An antibody Fv against PqqD, one step at a time

The target was coenzyme PQQ synthesis protein D (PqqD) from Bacillota, possibly a single domain of it: MKIKEGYLVREIADCYIVVPVGERVIEFKGIMTLNDTGNFIWRCLTEDISYNQLLTSILDEYEIDEVTAKADLDDFIQSARESGVLEE

The starting binder was an antibody Fv: VH: EVQLVESGGGVVQPGGSLRLSCVASGFTVSDYAMNWVRQAPGKGLEWVAFVIDDDILKYYAESVRGRFTISRDDSKNTVFLQMDSLRPEDTAIYYCAKAFLLLKDDELTMTLDHWGQGTLVTVSS VL: QSALTQPASVSGSPGQSITISCTGTTSDIGVLLGVSWYQQHPGKAPKAIIFDVSKRPSGISNRFSGSKFGNTASLTISGLQAEDEADYYCAASTKNLVQLFGGGTKVTVL

Structure prediction before any mutation:
Amino acid sequence: MKIKEGYLVREIADCYIVVPVGERVIEFKGIMTLNDTGNFIWRCLTEDISYNQLLTSILDEYEIDEVTAKADLDDFIQSARESGVLEE
Amino acid sequence: EVQLVESGGGVVQPGGSLRLSCVASGFTVSDYAMNWVRQAPGKGLEWVAFVIDDDILKYYAESVRGRFTISRDDSKNTVFLQMDSLRPEDTAIYYCAKAFLLLKDDELTMTLDHWGQGTLVTVSS
Amino acid sequence: QSALTQPASVSGSPGQSITISCTGTTSDIGVLLGVSWYQQHPGKAPKAIIFDVSKRPSGISNRFSGSKFGNTASLTISGLQAEDEADYYCAASTKNLVQLFGGGTKVTVL
């Protein structure tokens, strides 16, 4: 799975928003916001990566247990699907 | 037709509280950056706060940080400004504004494209 | 101090062109990325008339035009009309989308 082409992330006030590229005037519909962990997951998904590889990357980057990492990852994937930015 | 209707303004004493409401129609508030901008009598415009995400992306002017809270209720298509510890310098007309974002040279900018009529807040003894 | 400096007033006669300047005074503004202009008639809410330096929202007369050189943006009103008598505010966004307004310019039509 990976993030679709044509989206950028911008840091705003210590969080991040996902912005579609190529819009002259952008009307955000269902703006996807990312915390620090969400931004890390987004960066991993710039290349095609499996769920288990991504989970391993999260566990290597953060001092959190596997249950918490899975919950965070599942929440991200659901939000990315709902926003239409995920290529599976 | 896009409309924004503010309410909840009034006269309060210093140290008091007010809650402003902004009811939106013609668009969904969760799709946009929603803002409060105020204007003291005979003065210019001062940005107060925005909300993009009610949980994690709100931002405030330094003059109101820690005293004001922006929020929204998506089920009512309504934006709020909770104003606590009010001071005489908070006396102003408060406008609710819808914004769109534009990506220019890899930087985001904001334009307040629709404004409500405003609601007057007077803080005096 | 306002981060955006505007003249306090500008006047012109009907049919003339006038220009309002807006100069950034802090590093947070950068090169005035995405400058907007707002018109406000007495007792009314502001209305966006220019965004992204030079673009007009739908319904805004082509008598209003915007430009930028370096750290100064300009609003030009051509064919000045009595209804153009209002206050005009420039605005710019910081990196955190804080909206910075100029002090406003009162336009008087003589």

Numbering runs sequentially along each chain. Antibody residues carry a VH or VL prefix, and residues without one belong to the target. Every structure and binding outcome here was predicted, and none was measured.

The site combined a largely hydrophobic strand surface, including Ile12, Cys15, Ile17 and Val19 with Arg10 alongside, and a loop stretch running through Val25 and Phe28 toward Thr33. In the starting model, CDR-H3 laid a series of leucines across both parts, and VH Asp106 formed a salt bridge with Arg10. CDR-H1 met the loop around Glu27 and Lys29, CDR-H2 reached from Ile12 across to Thr33, and CDR-L3 sat by Ile12 and Ala13. Each step mutated the parent sequence, meaning the best design up to that point.

The first step, VH L108F in CDR-H3, left predicted affinity about the same. The leucine had rested against Arg10, Ile12, Ile17 and Val19, and the phenylalanine kept that footing except for trading Ile17 for Ile26. Small gains elsewhere came with the loss of the contact between VH Tyr32 and Glu27. This greasy patch seemed to accept either side chain, and the parent sequence stayed.

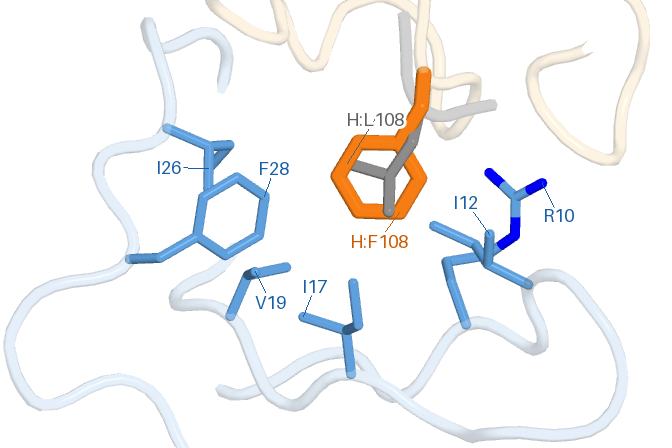
VH L108F among Arg10, Ile12, Ile17, Val19, Ile26 and Phe28, with the old side chain gray, the new one orange and the target's residues blue. The close-ups each come from a single predicted structure, whose polar contacts are dashed; a bond that most other predictions lack is treated as absent in the text.

VH Y59N, in CDR-H2, also made little difference to predicted binding. Asparagine touched Ala13 as the tyrosine had, which suggested that such a small target side chain had no need of an aromatic partner. The mutation was not kept.

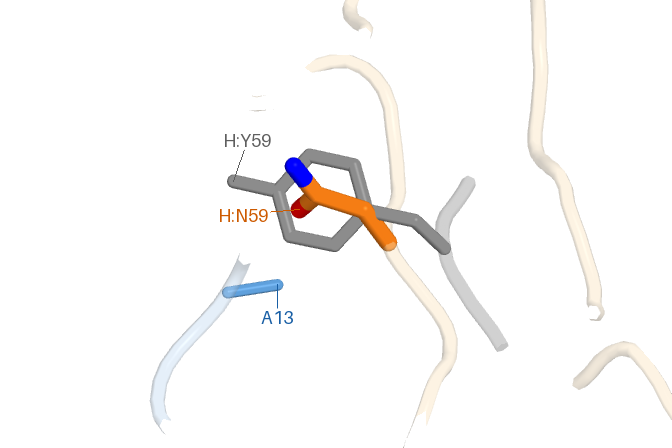
VH Y59N beside Ala13.

With VH Y32L + L57D, predicted binding was weaker. In the parent sequence, VH Tyr32 in CDR-H1 hydrogen-bonded to Glu27, and VH Leu57 in CDR-H2 lay against Ile12 and Cys15. The variant could not be placed reliably on the target, so its contacts were unknown. A carboxylate is a poor match for that nonpolar pair, but the lost tyrosine could also have mattered.

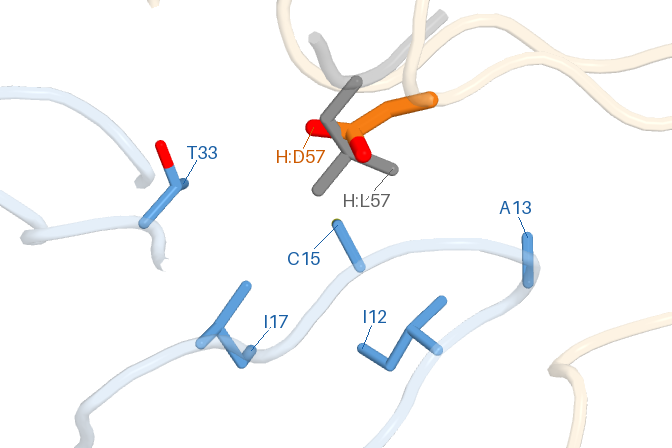
VH L57D near Ile12, Ala13, Cys15, Ile17 and Thr33.

VH L101F, in CDR-H3, came out level in the prediction. The ring kept the leucine's contact with Phe28 and reached Ile31, while VH Leu108 came away from Arg10 and Ile12. The extra bulk fitted, but brought no net benefit.

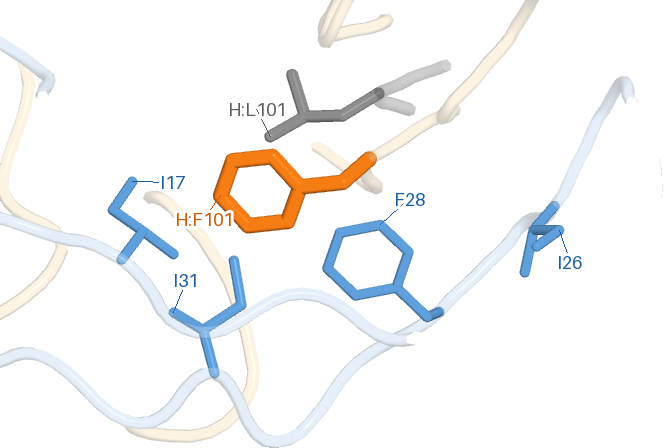
VH L101F with Ile17, Ile26, Phe28 and Ile31.

Predicted affinity rose with VH D53E in CDR-H2. Glutamate kept the aspartate's hydrogen bond to Thr33, though it no longer lay snugly against that residue. More happened in CDR-H3, where VH Leu101 met Ile26, VH Leu103 formed a main-chain hydrogen bond with Arg24, and VH Lys104 touched Glu23. Meanwhile VH Tyr32 left Glu27 and VH Leu108 left Val19. The longer side chain may have let the Fv settle differently, although similar CDR-H3 contacts had appeared with VH Y59N to no advantage. This variant became the parent sequence.

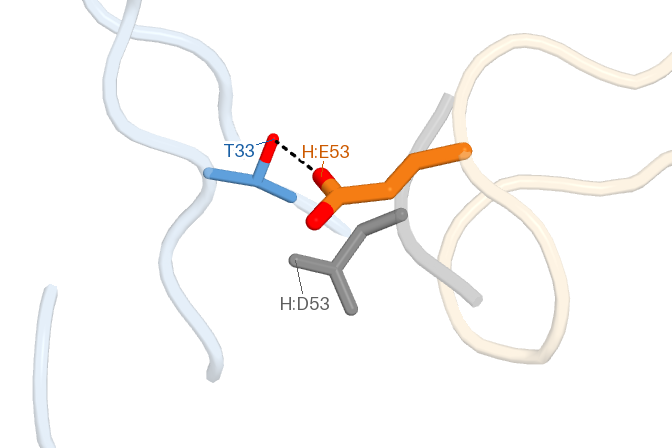
VH D53E beside Thr33.

VH L103F, in CDR-H3, came out behind in the prediction. The leucine had contacted Val19 and Ile26, whereas phenylalanine kept Val19 and the main-chain bond to Arg24 but lost Ile26. Further along, VH Asp106 lost its contact with Leu8 and its backbone hydrogen bond to Arg10, and VH Leu108 slipped off Ile17. The ring was probably too large to sit here without displacing its neighbors.

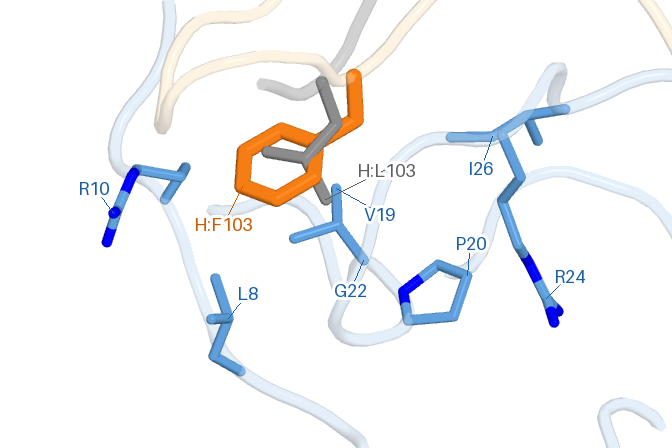
VH L103F among Leu8, Arg10, Val19, Arg24 and Ile26.

For VH Y32F + L102Q, predicted affinity was much lower, and no dependable model of the complex emerged. By now VH Tyr32 only grazed Phe28, while VH Leu102 in CDR-H3 leaned on Arg24 and Val25. Putting a polar amide against the valine looked the likelier problem, but the two mutations were not tested separately.

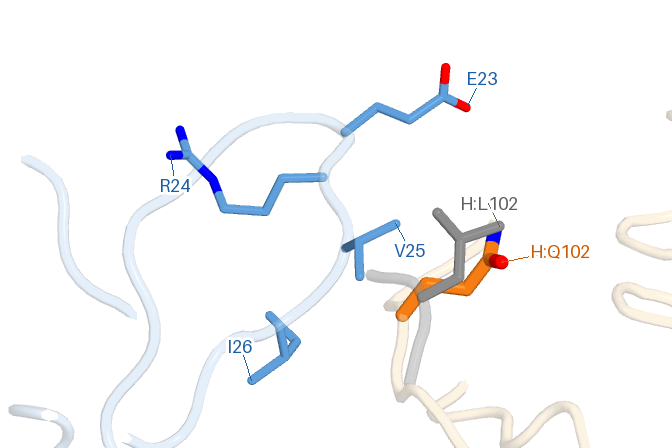
VH L102Q, overlaid on the parent's pose, with Glu23, Arg24, Val25 and Ile26.

VL N96A, in CDR-L3, weakened predicted binding. The asparagine had hydrogen-bonded to the backbone of Ala13, and alanine, which has no polar side-chain group, made no lasting contact. Elsewhere, Ile17 merely swapped VH Leu108 for VH Leu57 as its partner. The missing hydrogen bond was the simplest explanation.

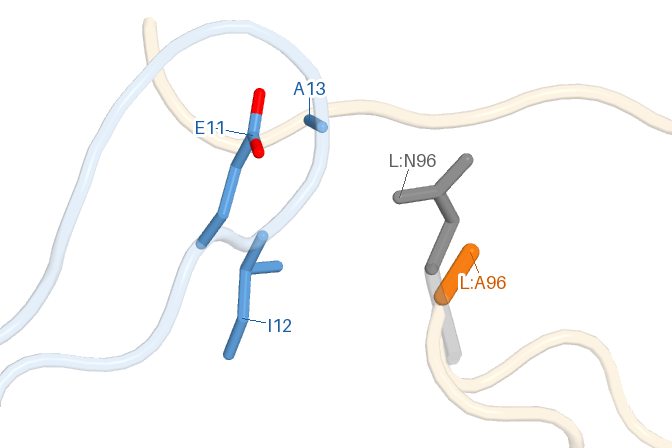
VL N96A near Glu11, Ile12 and Ala13.

Predicted affinity fell sharply with VH L101K. In the parent sequence, the leucine lay against Ile26 and Phe28 and made a main-chain hydrogen bond with Ile26. The variant's position on the target was too uncertain to read. Since phenylalanine had been tolerated, the trouble was more likely a charge in these nonpolar surroundings than size.

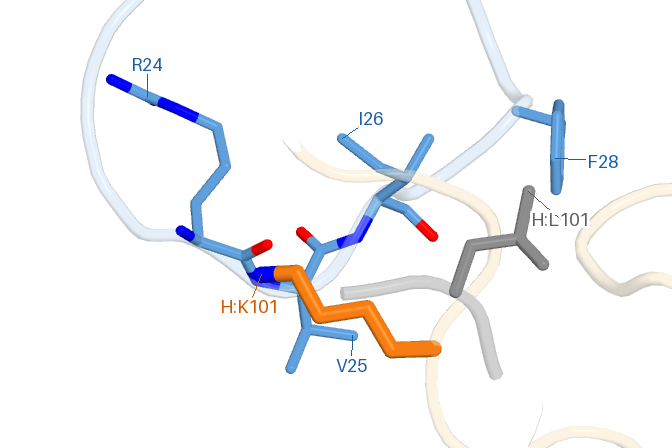
VH L101K, overlaid on the parent's pose, with Arg24, Val25, Ile26 and Phe28.

After VL L33I, in CDR-L1, predicted binding was essentially unchanged. Neither isomer made a persistent contact with the target, and the parent sequence was retained.

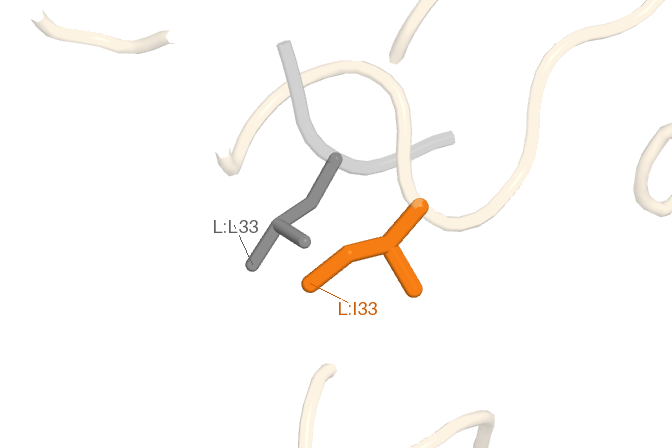
VL L33I, with no target residue close enough to be drawn.

VH I52L, in CDR-H2, gave a lower predicted affinity. Both side chains touched Phe28, and the only contact lost was between VH Leu101 and Ile26. Isoleucine's branch near the backbone may have helped seat the surrounding loops, but the contacts explained little.

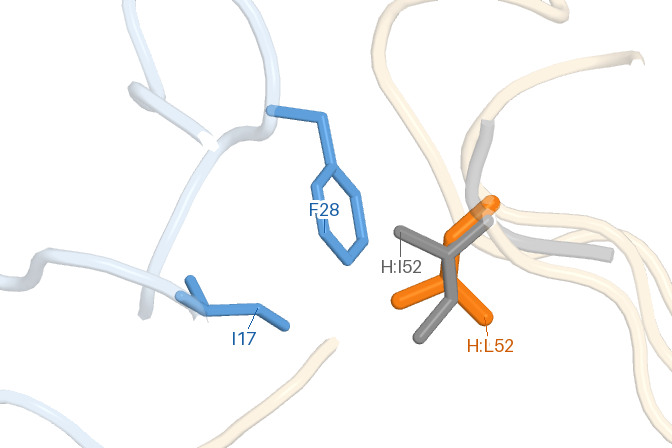
VH I52L with Ile17 and Phe28.

VH L101A came out ahead in the prediction. Alanine kept the main-chain hydrogen bond with Ile26 and still touched Phe28, although it gave up the leucine's packing against Ile26, and VH Leu108 lost Ile17. Lost contacts could hardly account for a gain. One reading, consistent with the neutral phenylalanine and the damaging lysine, was that this position needed to be nonpolar but not large, and that a methyl group let the two backbones meet more comfortably. The mutation joined VH D53E in the parent sequence.

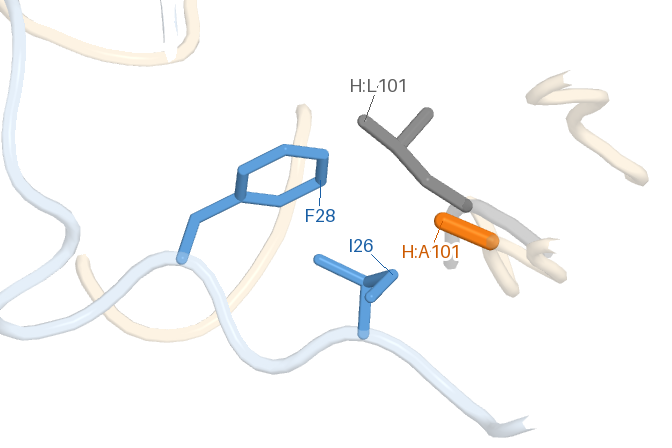
VH L101A beside Ile26 and Phe28.

Predicted affinity held steady with VH E53Q. In the current parent model the glutamate no longer had a stable target contact, while glutamine hydrogen-bonded to the backbone of Ile31. The tie suggested that length mattered more than charge here, and that a new hydrogen bond need not help. Glutamate stayed.

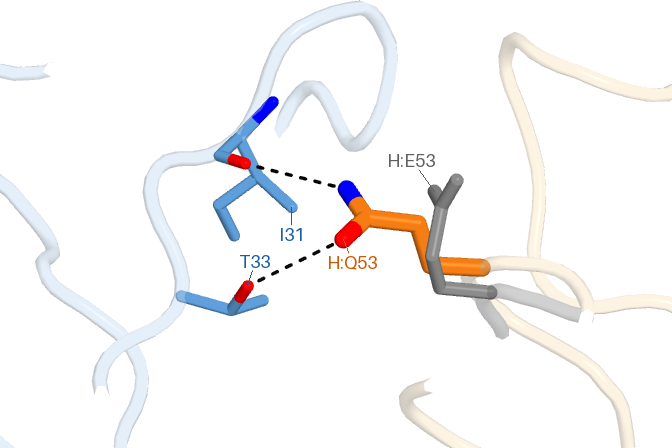
VH E53Q near Ile31 and Thr33.

With VH A33P + VL V98A, predicted binding was stronger. In CDR-H1, VH Ala33 had only brushed Phe28, and the proline ring now sat against it. VL position 98, in CDR-L3, had no sustained target contact before or after. VH Ala101 also closed on Ile26, VH Leu102 on Val25 and VH Leu108 on Arg10, while VH Asp31 lost a main-chain bond with Phe28. Proline offers nonpolar surface and stiffens a loop, which made it a plausible contributor, but an indirect effect from VL could not be excluded. Both mutations were carried forward.

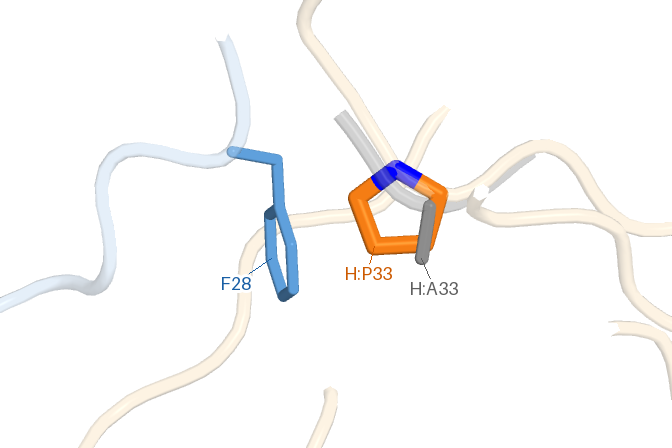
VH A33P beside Phe28.

VH L102I + E107P, both in CDR-H3, fell far behind in the prediction, with no trustworthy placement on the target. VH Leu102 had lain along Arg24 and Val25, and VH Glu107 had formed a salt bridge with Arg10. Proline removed that charge and restricted the backbone, while isoleucine changed the shape facing Val25. Either could have upset the loop.

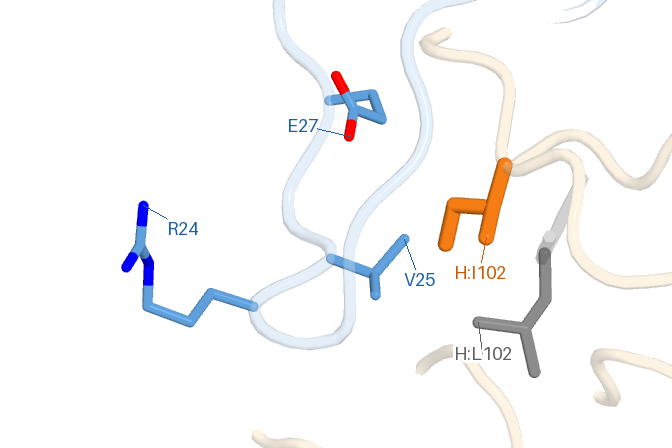
VH L102I with Arg24, Val25 and Glu27.

Predicted binding was much weaker for VH I52R + I56L, both in CDR-H2. Arginine still contacted Phe28, and VH Leu56 rested on Thr33, where the isoleucine had only skimmed Cys15 and Thr33. CDR-H3 loosened, however, with VH Ala101 losing its packing against Ile26, VH Leu103 leaving Leu8 and VH Leu108 leaving Ile12. Since even leucine had been unfavorable at VH position 52, a long charged residue there was the natural suspect, though its share was not isolated.

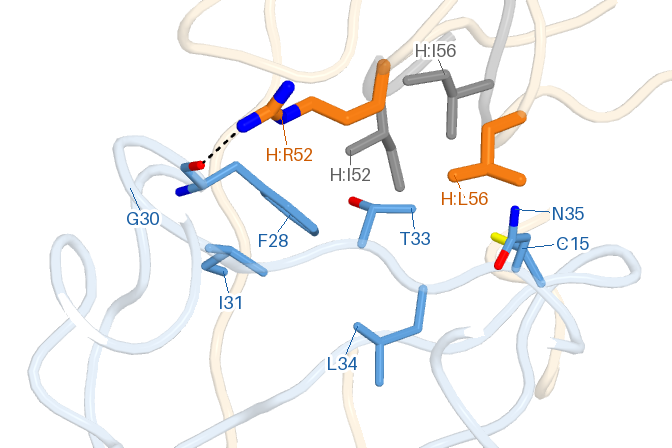
VH I52R + I56L with Cys15, Phe28, Ile31, Thr33 and Leu34.

The best design overall came from the fourteenth step and carried VH A33P + D53E + L101A together with VL V98A. Its predicted binding was much stronger than that of the starting Fv, although the modelled interface was only moderately confident.

Its sequence was: VH: EVQLVESGGGVVQPGGSLRLSCVASGFTVSDYPMNWVRQAPGKGLEWVAFVIEDDILKYYAESVRGRFTISRDDSKNTVFLQMDSLRPEDTAIYYCAKAFALLKDDELTMTLDHWGQGTLVTVSS VL: QSALTQPASVSGSPGQSITISCTGTTSDIGVLLGVSWYQQHPGKAPKAIIFDVSKRPSGISNRFSGSKFGNTASLTISGLQAEDEADYYCAASTKNLAQLFGGGTKVTVL

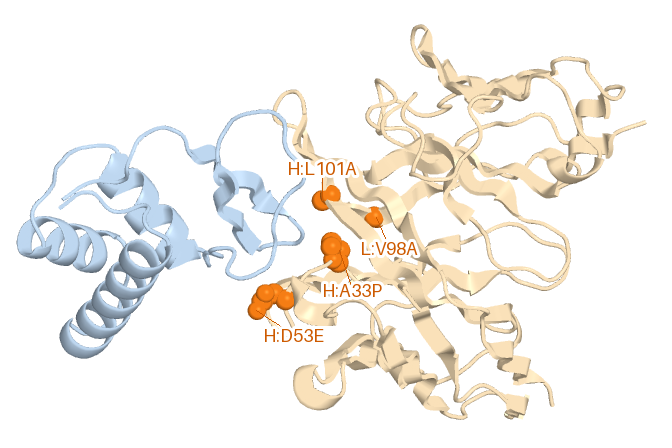
The whole final complex, with the target pale blue, the binder pale orange and the side chains that differ from the start as orange spheres.

Taken together, the predictions favored a mostly nonpolar CDR-H3 running along Arg24 to Phe28, with main-chain hydrogen bonds from VH positions 101 and 103. Alanine did best at VH 101 and leucine beat phenylalanine at VH 103, while VH 108 accepted either leucine or phenylalanine over Arg10 and Ile12. Phe28 was best served by compact nonpolar partners: VH Ala101, VH Ile52 and probably VH Pro33. VH Leu102 covered Val25 and VH Leu57 covered Ile12 and Cys15, though both were only ever changed alongside another mutation.

Polar groups were favored around that core, with VL Asn96 bonding to the Ala13 backbone and glutamate or glutamine at VH 53. The final model also paired VH Glu107 with Arg10, and VL Lys55 with Glu23, which had the like-charged VL Asp52 nearby. The predictions argued against a positive charge beside Ile26 and Phe28, extra bulk at VH 103, replacing VH Ile52 and removing the VL Asn96 amide. Less directly, they warned against polar residues on the hydrophobic contacts and proline in place of VH Glu107.